Substitutions in a minibinder against nucleoside 2-deoxyribosyltransferase

This site on nucleoside 2-deoxyribosyltransferase mixes hydrophobic side chains with charged groups and exposed backbone, spread over a terminal helix and the neighbouring strands and loops. A binder has to cover the nonpolar surface without stripping polar groups of water and leaving them unpaired. The starting design is a helical minibinder of 69 residues. All structures and changes in binding described here are computed predictions, unconfirmed by measurement.

Target sequence: MDKMKDKKTVFLCTPHKLGDLNYELIKRIESLGFNVLCAVTHSPKNVPYNERFKKNVELIRKADIFIAVLKDYGKDLTAEVGMAYAWDMPRIGINYNAEEKDVMCYYALQKIIEPGQLEEVLSEMIALQ

Starting binder: SNKFMDVYFSNVEELEAVLAEFEAELEELKAAGDGSAENKEEIARAELKIRVAKKLIAKKKEEEAKEQQ

A model of the two together, with the target as the first chain:
Amino acid sequence: MDKMKDKKTVFLCTPHKLGDLNYELIKRIESLGFNVLCAVTHSPKNVPYNERFKKNVELIRKADIFIAVLKDYGKDLTAEVGMAYAWDMPRIGINYNAEEKDVMCYYALQKIIEPGQLEEVLSEMIALQ
Amino acid sequence: SNKFMDVYFSNVEELEAVLAEFEAELEELKAAGDGSAENKEEIARAELKIRVAKKLIAKKKEEEAKEQQ
């Protein structure tokens, strides 16, 4: 039944105001056959803050893989990485300017990869299934 | 669902066991195969798994060697 049509889902965890890089990363991940969820495209903007929180948590928990974009990131991304760690989700980071001293984020990820490695890593993950 | 990724993050010892399983799978597919398109696809898939597992084992062995420096 699983005839390459059962897509795995990535939650793309992006810092605030990532801009065009967010859409670039979504397209790259989708081109590999993943469904991509992220707050930028899937969270409503005109709702109370507590509802945005609940929606973001739901999006994370729906995913098979958690990917953190480590570019000028702050406390919200770090908290979401912590959630992925606590829920034992497969979790990687993409290194734009990751800092080892941000230990609650840095060491909670299973692997931190360079931006050019994204397709290779995800393709290897799929291949082993 | 998390089992989707367990193999990728496995240590060298676990990956070597998985590689042996993939190699056995390939040999079985070749021995029992009928040459059909489906059989050829299964063989190609098994060969891909073996190539990727070997690549990951090599990467992780290199990483372990660096940690001992």

Substitutions are always in the binder, and each variant is made from the running best, initially the starting design.

F4W replaces a phenylalanine that lies against target Lys8 and Gln129 and hydrogen-bonds to Gln129 through its backbone. The predicted effect is inconsequential. Tryptophan touches the same two residues without the hydrogen bond, so a larger ring seems to add nothing.

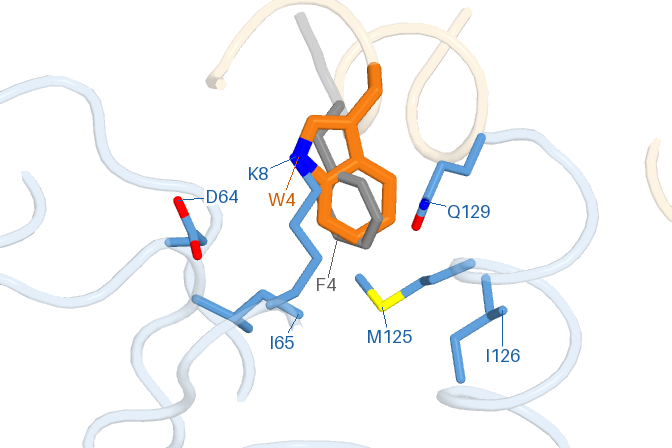
F4W with target Lys8, Ile65 and Gln129, showing the old side chain in gray, the new one in orange and target residues in blue. Dashes in these pictures mark polar contacts in a single prediction; the description keeps to bonds found in a majority of the models.

M5H/K55R changes a methionine resting on target Ile65, Pro90 and Met125, and a lysine paired with target Glu120 and Glu124. Neither the variant nor the running best is predicted to be the better binder. His5 keeps the packing and hydrogen-bonds to the Met125 backbone, while Arg55 pairs only with Glu124. A gain and a loss may cancel.

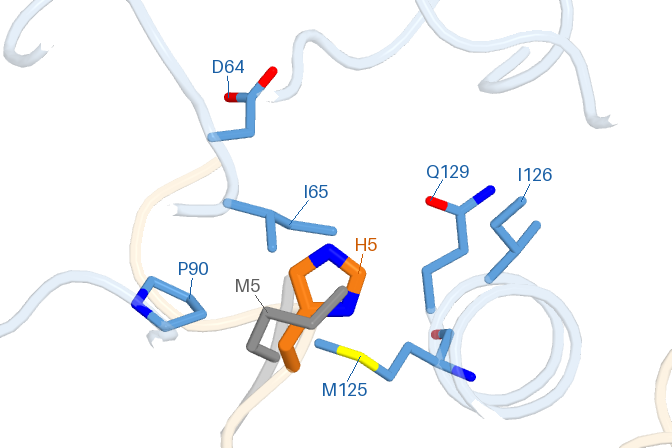
M5H with target Ile65, Pro90 and Met125.

R45M/V52E replaces an arginine that hydrogen-bonds to the backbone of target Ile126, Ala127 and Gln129, and a valine seated on target Glu124, Ala127 and Leu128. Interaction is predicted to be disfavoured. The variant cannot be placed reliably on the target. Methionine cannot donate those hydrogen bonds, and a carboxylate beside Glu124 invites repulsion, so either substitution could be responsible.

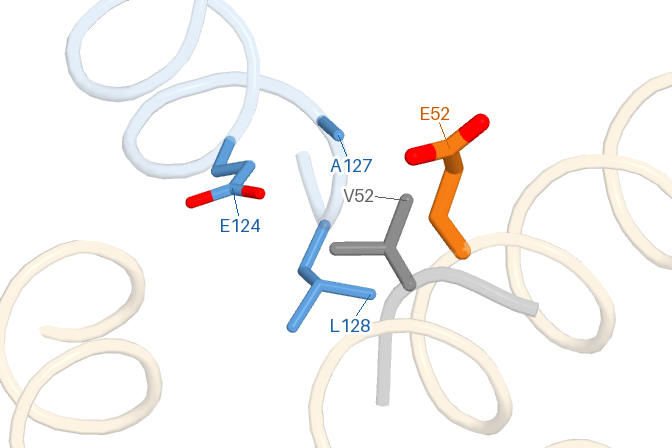
V52E with target Glu124, Ala127 and Leu128.

F4N/D6Q changes the phenylalanine beside target Lys8 and Gln129, and an aspartate with no lasting target contact. Predicted affinity comes out ahead, and both substitutions are carried forward. Asn4 still touches Gln129, while Gln6 lies against target Pro90 and hydrogen-bonds to target Gln110 and the Asp88 backbone. Binder Phe9 also gains target Lys111. The longer, neutral amide at position 6 plausibly reaches partners that aspartate cannot, though its contribution is not isolated.

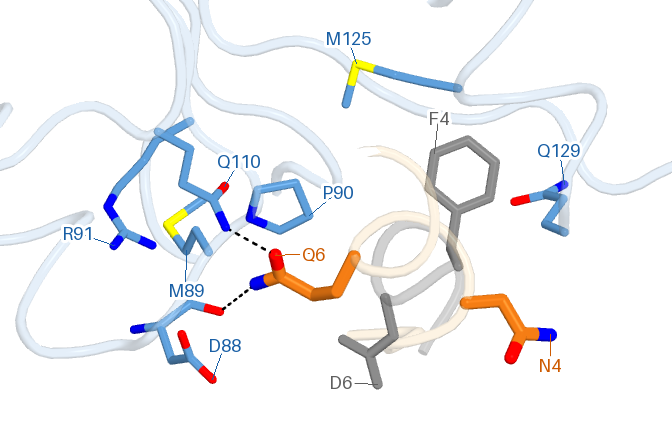
F4N/D6Q with target Asp88, Pro90, Gln110 and Gln129.

F22H alters a second-helix ring that touches target Leu128. The variant likely ranks alongside the running best. His22 has no persistent target contact, while binder Lys49 gains a hydrogen bond to the backbone of target Gln129. The ring's contact may be minor, or the new bond may compensate.

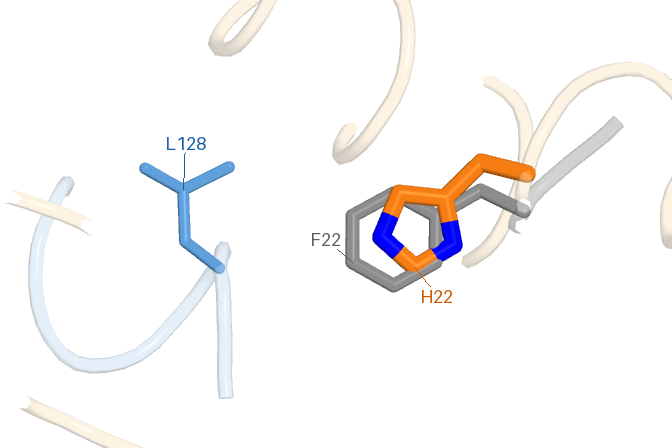
F22H with target Leu128.

M5Q/L56P replaces the methionine, now against target Lys8, Ile65 and Pro90, and a leucine that grazes target Glu124 and Leu128. The predicted effect is strongly detrimental, and no dependable bound structure emerges. Proline lacks a backbone NH and probably disrupts the third helix, although glutamine may also cost nonpolar packing.

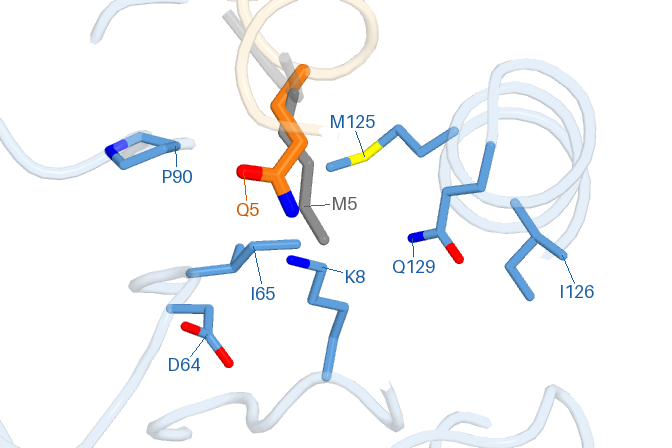
M5Q with target Lys8, Ile65 and Pro90.

N2T/E38D changes an asparagine that brushes target Lys8 and Gln129, and a third-helix glutamate without a steady target partner. The prediction favours neither the variant nor the running best. Thr2 settles against target Asp64 and Pro90 while binder Phe22 loses target Leu128, perhaps an even trade.

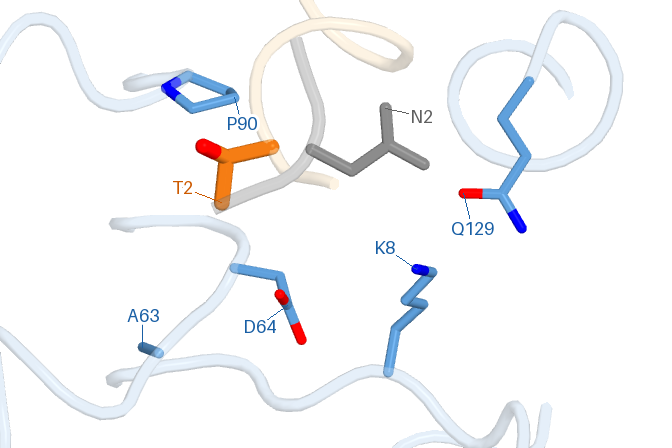
N2T with target Lys8, Asp64 and Pro90.

F9Y/E38I changes the same glutamate and a phenylalanine lodged among target Ile92, Gln110, Lys111 and Met125. Interaction is expected to be strongly disfavoured. The binder's placement becomes uncertain. The added hydroxyl may lack room or a hydrogen-bonding partner, but an effect of Ile38 cannot be excluded.

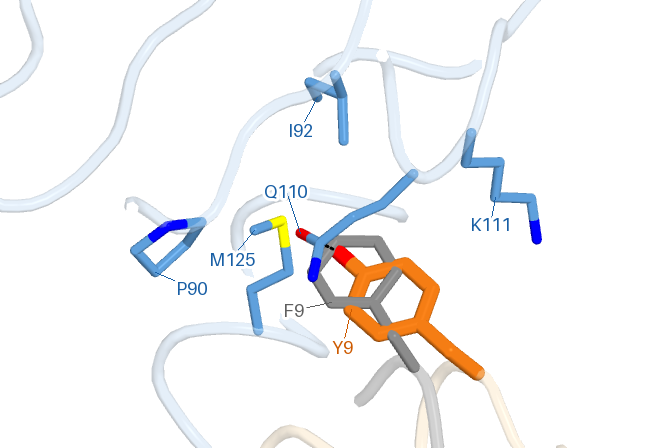
F9Y with target Ile92, Gln110, Lys111 and Met125.

M5L acts alone on the methionine touching target Lys8, Ile65 and Pro90. Modelled affinity comes out ahead, and the variant becomes the running best. Leu5 keeps those neighbours and adds target Asp64, Met125, Ile126 and Gln129. Its branched nonpolar side chain probably fills this hollow better than flexible methionine does.

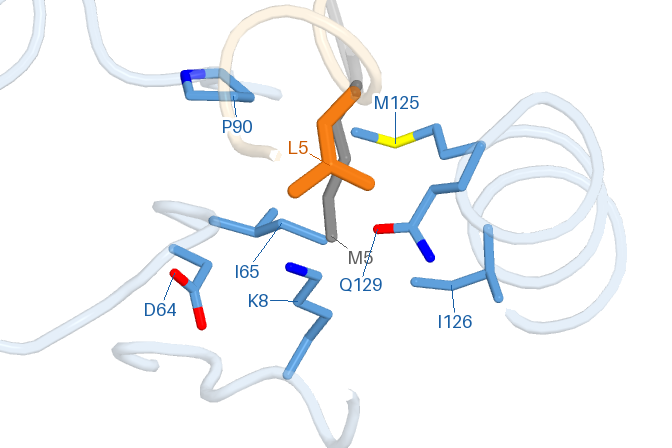
M5L with target Asp64, Ile65, Pro90 and Ile126.

N4F/Y8P replaces the asparagine beside target Gln129 and a tyrosine lying across Val121, Glu124, Met125 and Leu128 of the target helix. The variant is predicted to rank below the running best. Phe4 meets Leu128, and Pro8 fails to reach Val121. The binder's first two residues gain hydrogen bonds, but its Phe9, Leu48 and Lys55 lose target Pro90, Ala127 and Glu124, respectively. Trading a broad ring for proline may distort the first helix and shift the interface.

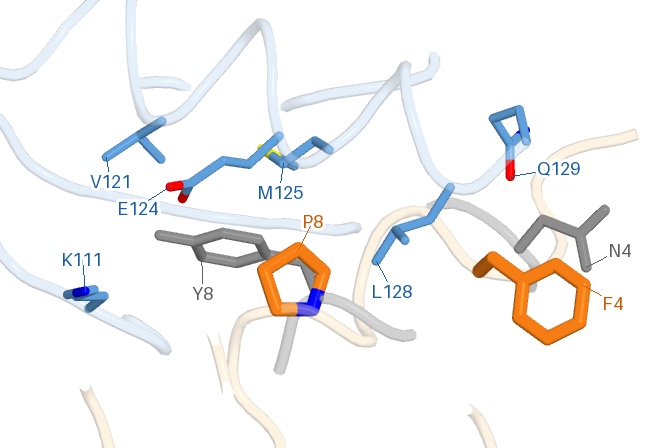
N4F/Y8P with target Val121, Glu124, Met125, Leu128 and Gln129.

E25D/E42D shortens two glutamates, in the second and third helices, neither in steady contact with the target. The predicted better binder is the variant, and both substitutions are kept. Neither aspartate engages the target. Binder Lys49 gains a hydrogen bond to the backbone of target Gln129, and binder Leu5 loses target Met125. These contacts do not readily explain the gain, since the same bond appears with F22H without benefit.

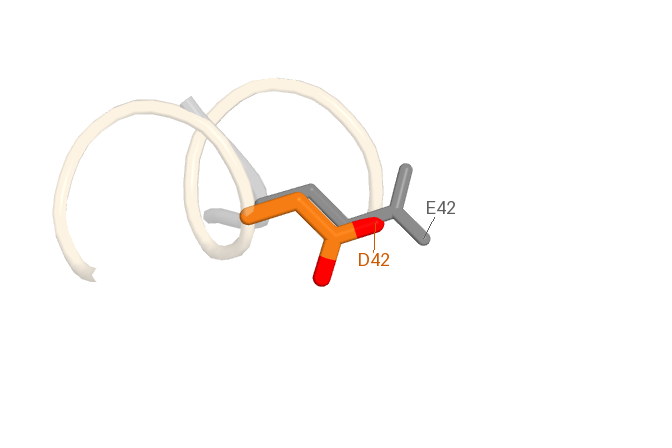
E42D, with no target residue near enough to draw.

F22Y/A53V enlarges two neighbours of target Leu128, a phenylalanine that rests on it and an alanine that only skims it. Interaction is predicted to be disfavoured. Tyr22 hydrogen-bonds to the Leu128 backbone in place of packing, and Val53 remains marginal. Binder Leu5 and Lys49 gain contact with target Met125 and Leu128, respectively, so the contacts give no clear reason. Desolvating the hydroxyl or fitting a β-branched valine into the helix may be the cost.

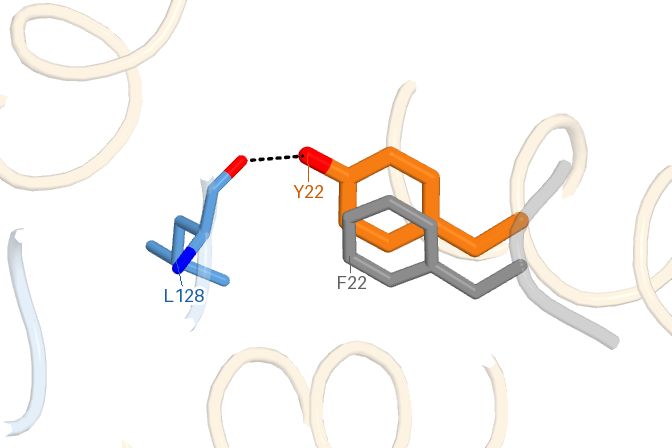
F22Y with target Leu128.

K59L replaces a lysine that pairs with target Glu120 and Glu124 in the starting design but now only grazes target Gln117. Computed affinity comes out even, and lysine stays. Leu59 finds no lasting contact, suggesting that this position now contributes little.

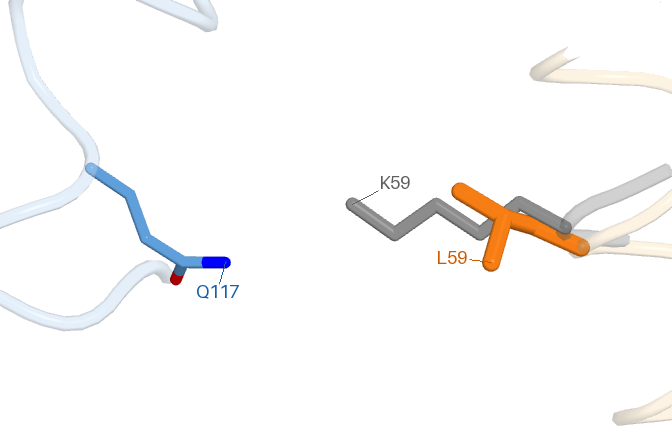
K59L with target Gln117.

L48F/K49I changes a leucine on target Ala127 and the lysine bonded to the backbone of target Gln129. The variant is expected to rank far below the running best. Phe48 retains Ala127, but Ile49 hardly reaches target Ala127 and Leu128, and binder Phe22 loses Leu128. Removing a positively charged donor near the target's chain end is a plausible cause, though the bulk of Phe48 may contribute.

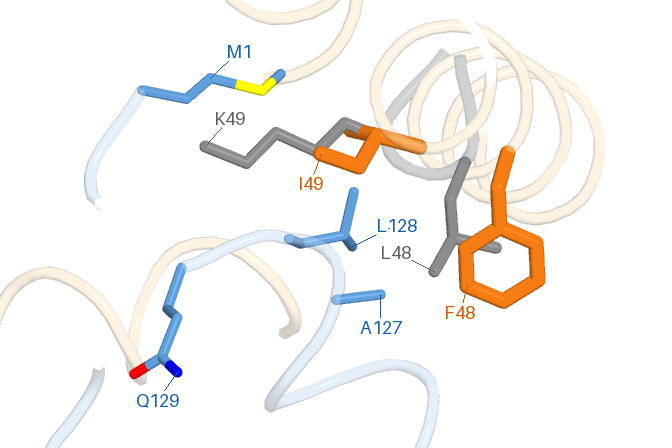
L48F/K49I with target Ala127, Leu128 and Gln129.

Q6R/Y8T replaces the glutamine linking target Asp88, Pro90 and Gln110, and the tyrosine spanning the target helix. The computed verdict is strongly detrimental. No trustworthy complex is obtained. Threonine probably covers too little of the helix, as proline may at this position, and arginine may not fit the glutamine's hydrogen-bond geometry.

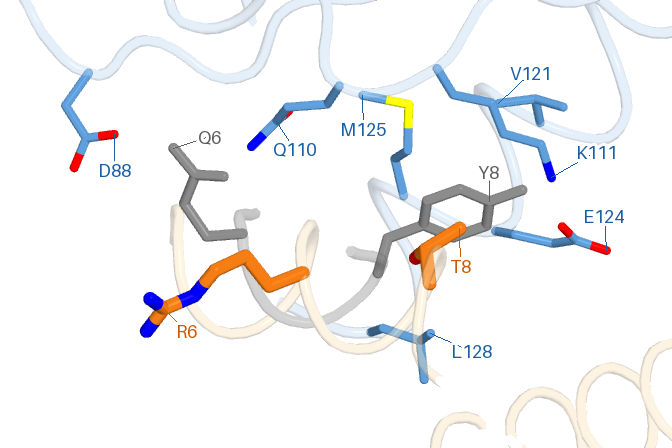
Q6R/Y8T with target Asp88, Gln110, Val121 and Met125.

V7F/E63Y changes a valine against target Leu128 and a glutamate in slight contact with target Lys111. The running best is predicted to be the better binder. Phe7 still meets Leu128, now joined by binder Leu56, while Tyr63 has no stable target contact. The contacts leave the loss unexplained, though crowding around Leu128 is possible.

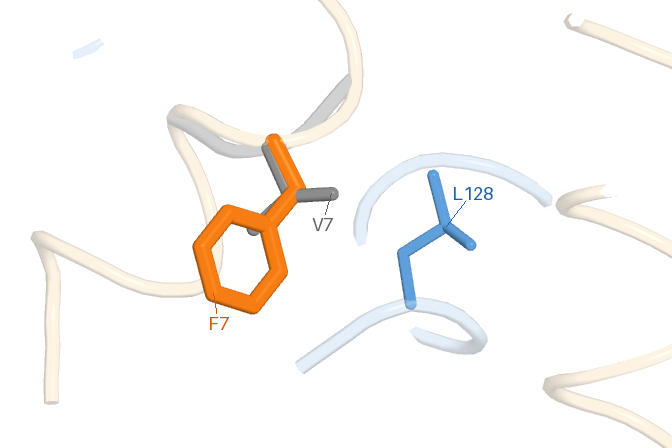
V7F with target Leu128.

The best design overall carries F4N/M5L/D6Q/E25D/E42D and is predicted to bind far better than the starting design, with a confidently modelled interface.

Final binder: SNKNLQVYFSNVEELEAVLAEFEADLEELKAAGDGSAENKEDIARAELKIRVAKKLIAKKKEEEAKEQQ

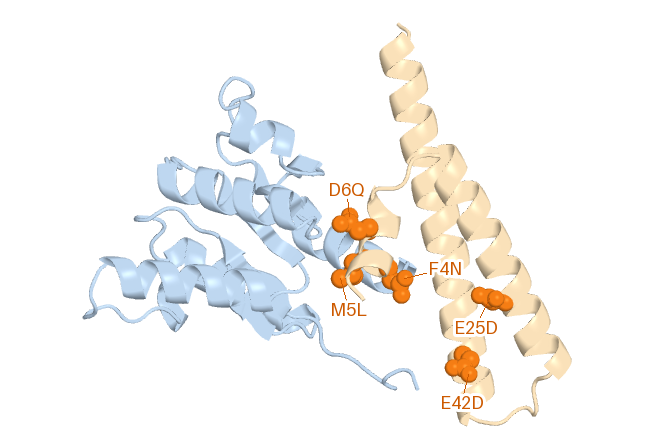
The final complex, with the target in pale blue, the binder in pale orange and side chains that differ from the start as orange spheres.

The predictions favour an interface carried largely by the binder's first helix. It has leucine at position 5 against target Ile65, Pro90 and Ile126, a broad aromatic ring at 8 across the target helix, and phenylalanine at 9 beside target Ile92 and Met125. Glutamine at 6, favoured together with asparagine at 4, supplies hydrogen bonds to target Asp88 and Gln110.

From the other helices, the favoured design sets nonpolar Phe22, Leu48 and Val52 around target Ala127 and Leu128. Binder Lys49 donates to the backbone of target Gln129, and binder Lys55 pairs with target Glu120 and Glu124. Aspartates at binder positions 25 and 42 are jointly favoured for unclear reasons.

The predictions argue against proline in the binder's contacting helices, an acid at 52, a small residue at 8, a hydroxyl on the ring at 9, loss of the donor at 49, and extra bulk around target Leu128. Each of these cautions is inferred from a paired substitution, so the partner change may share the responsibility.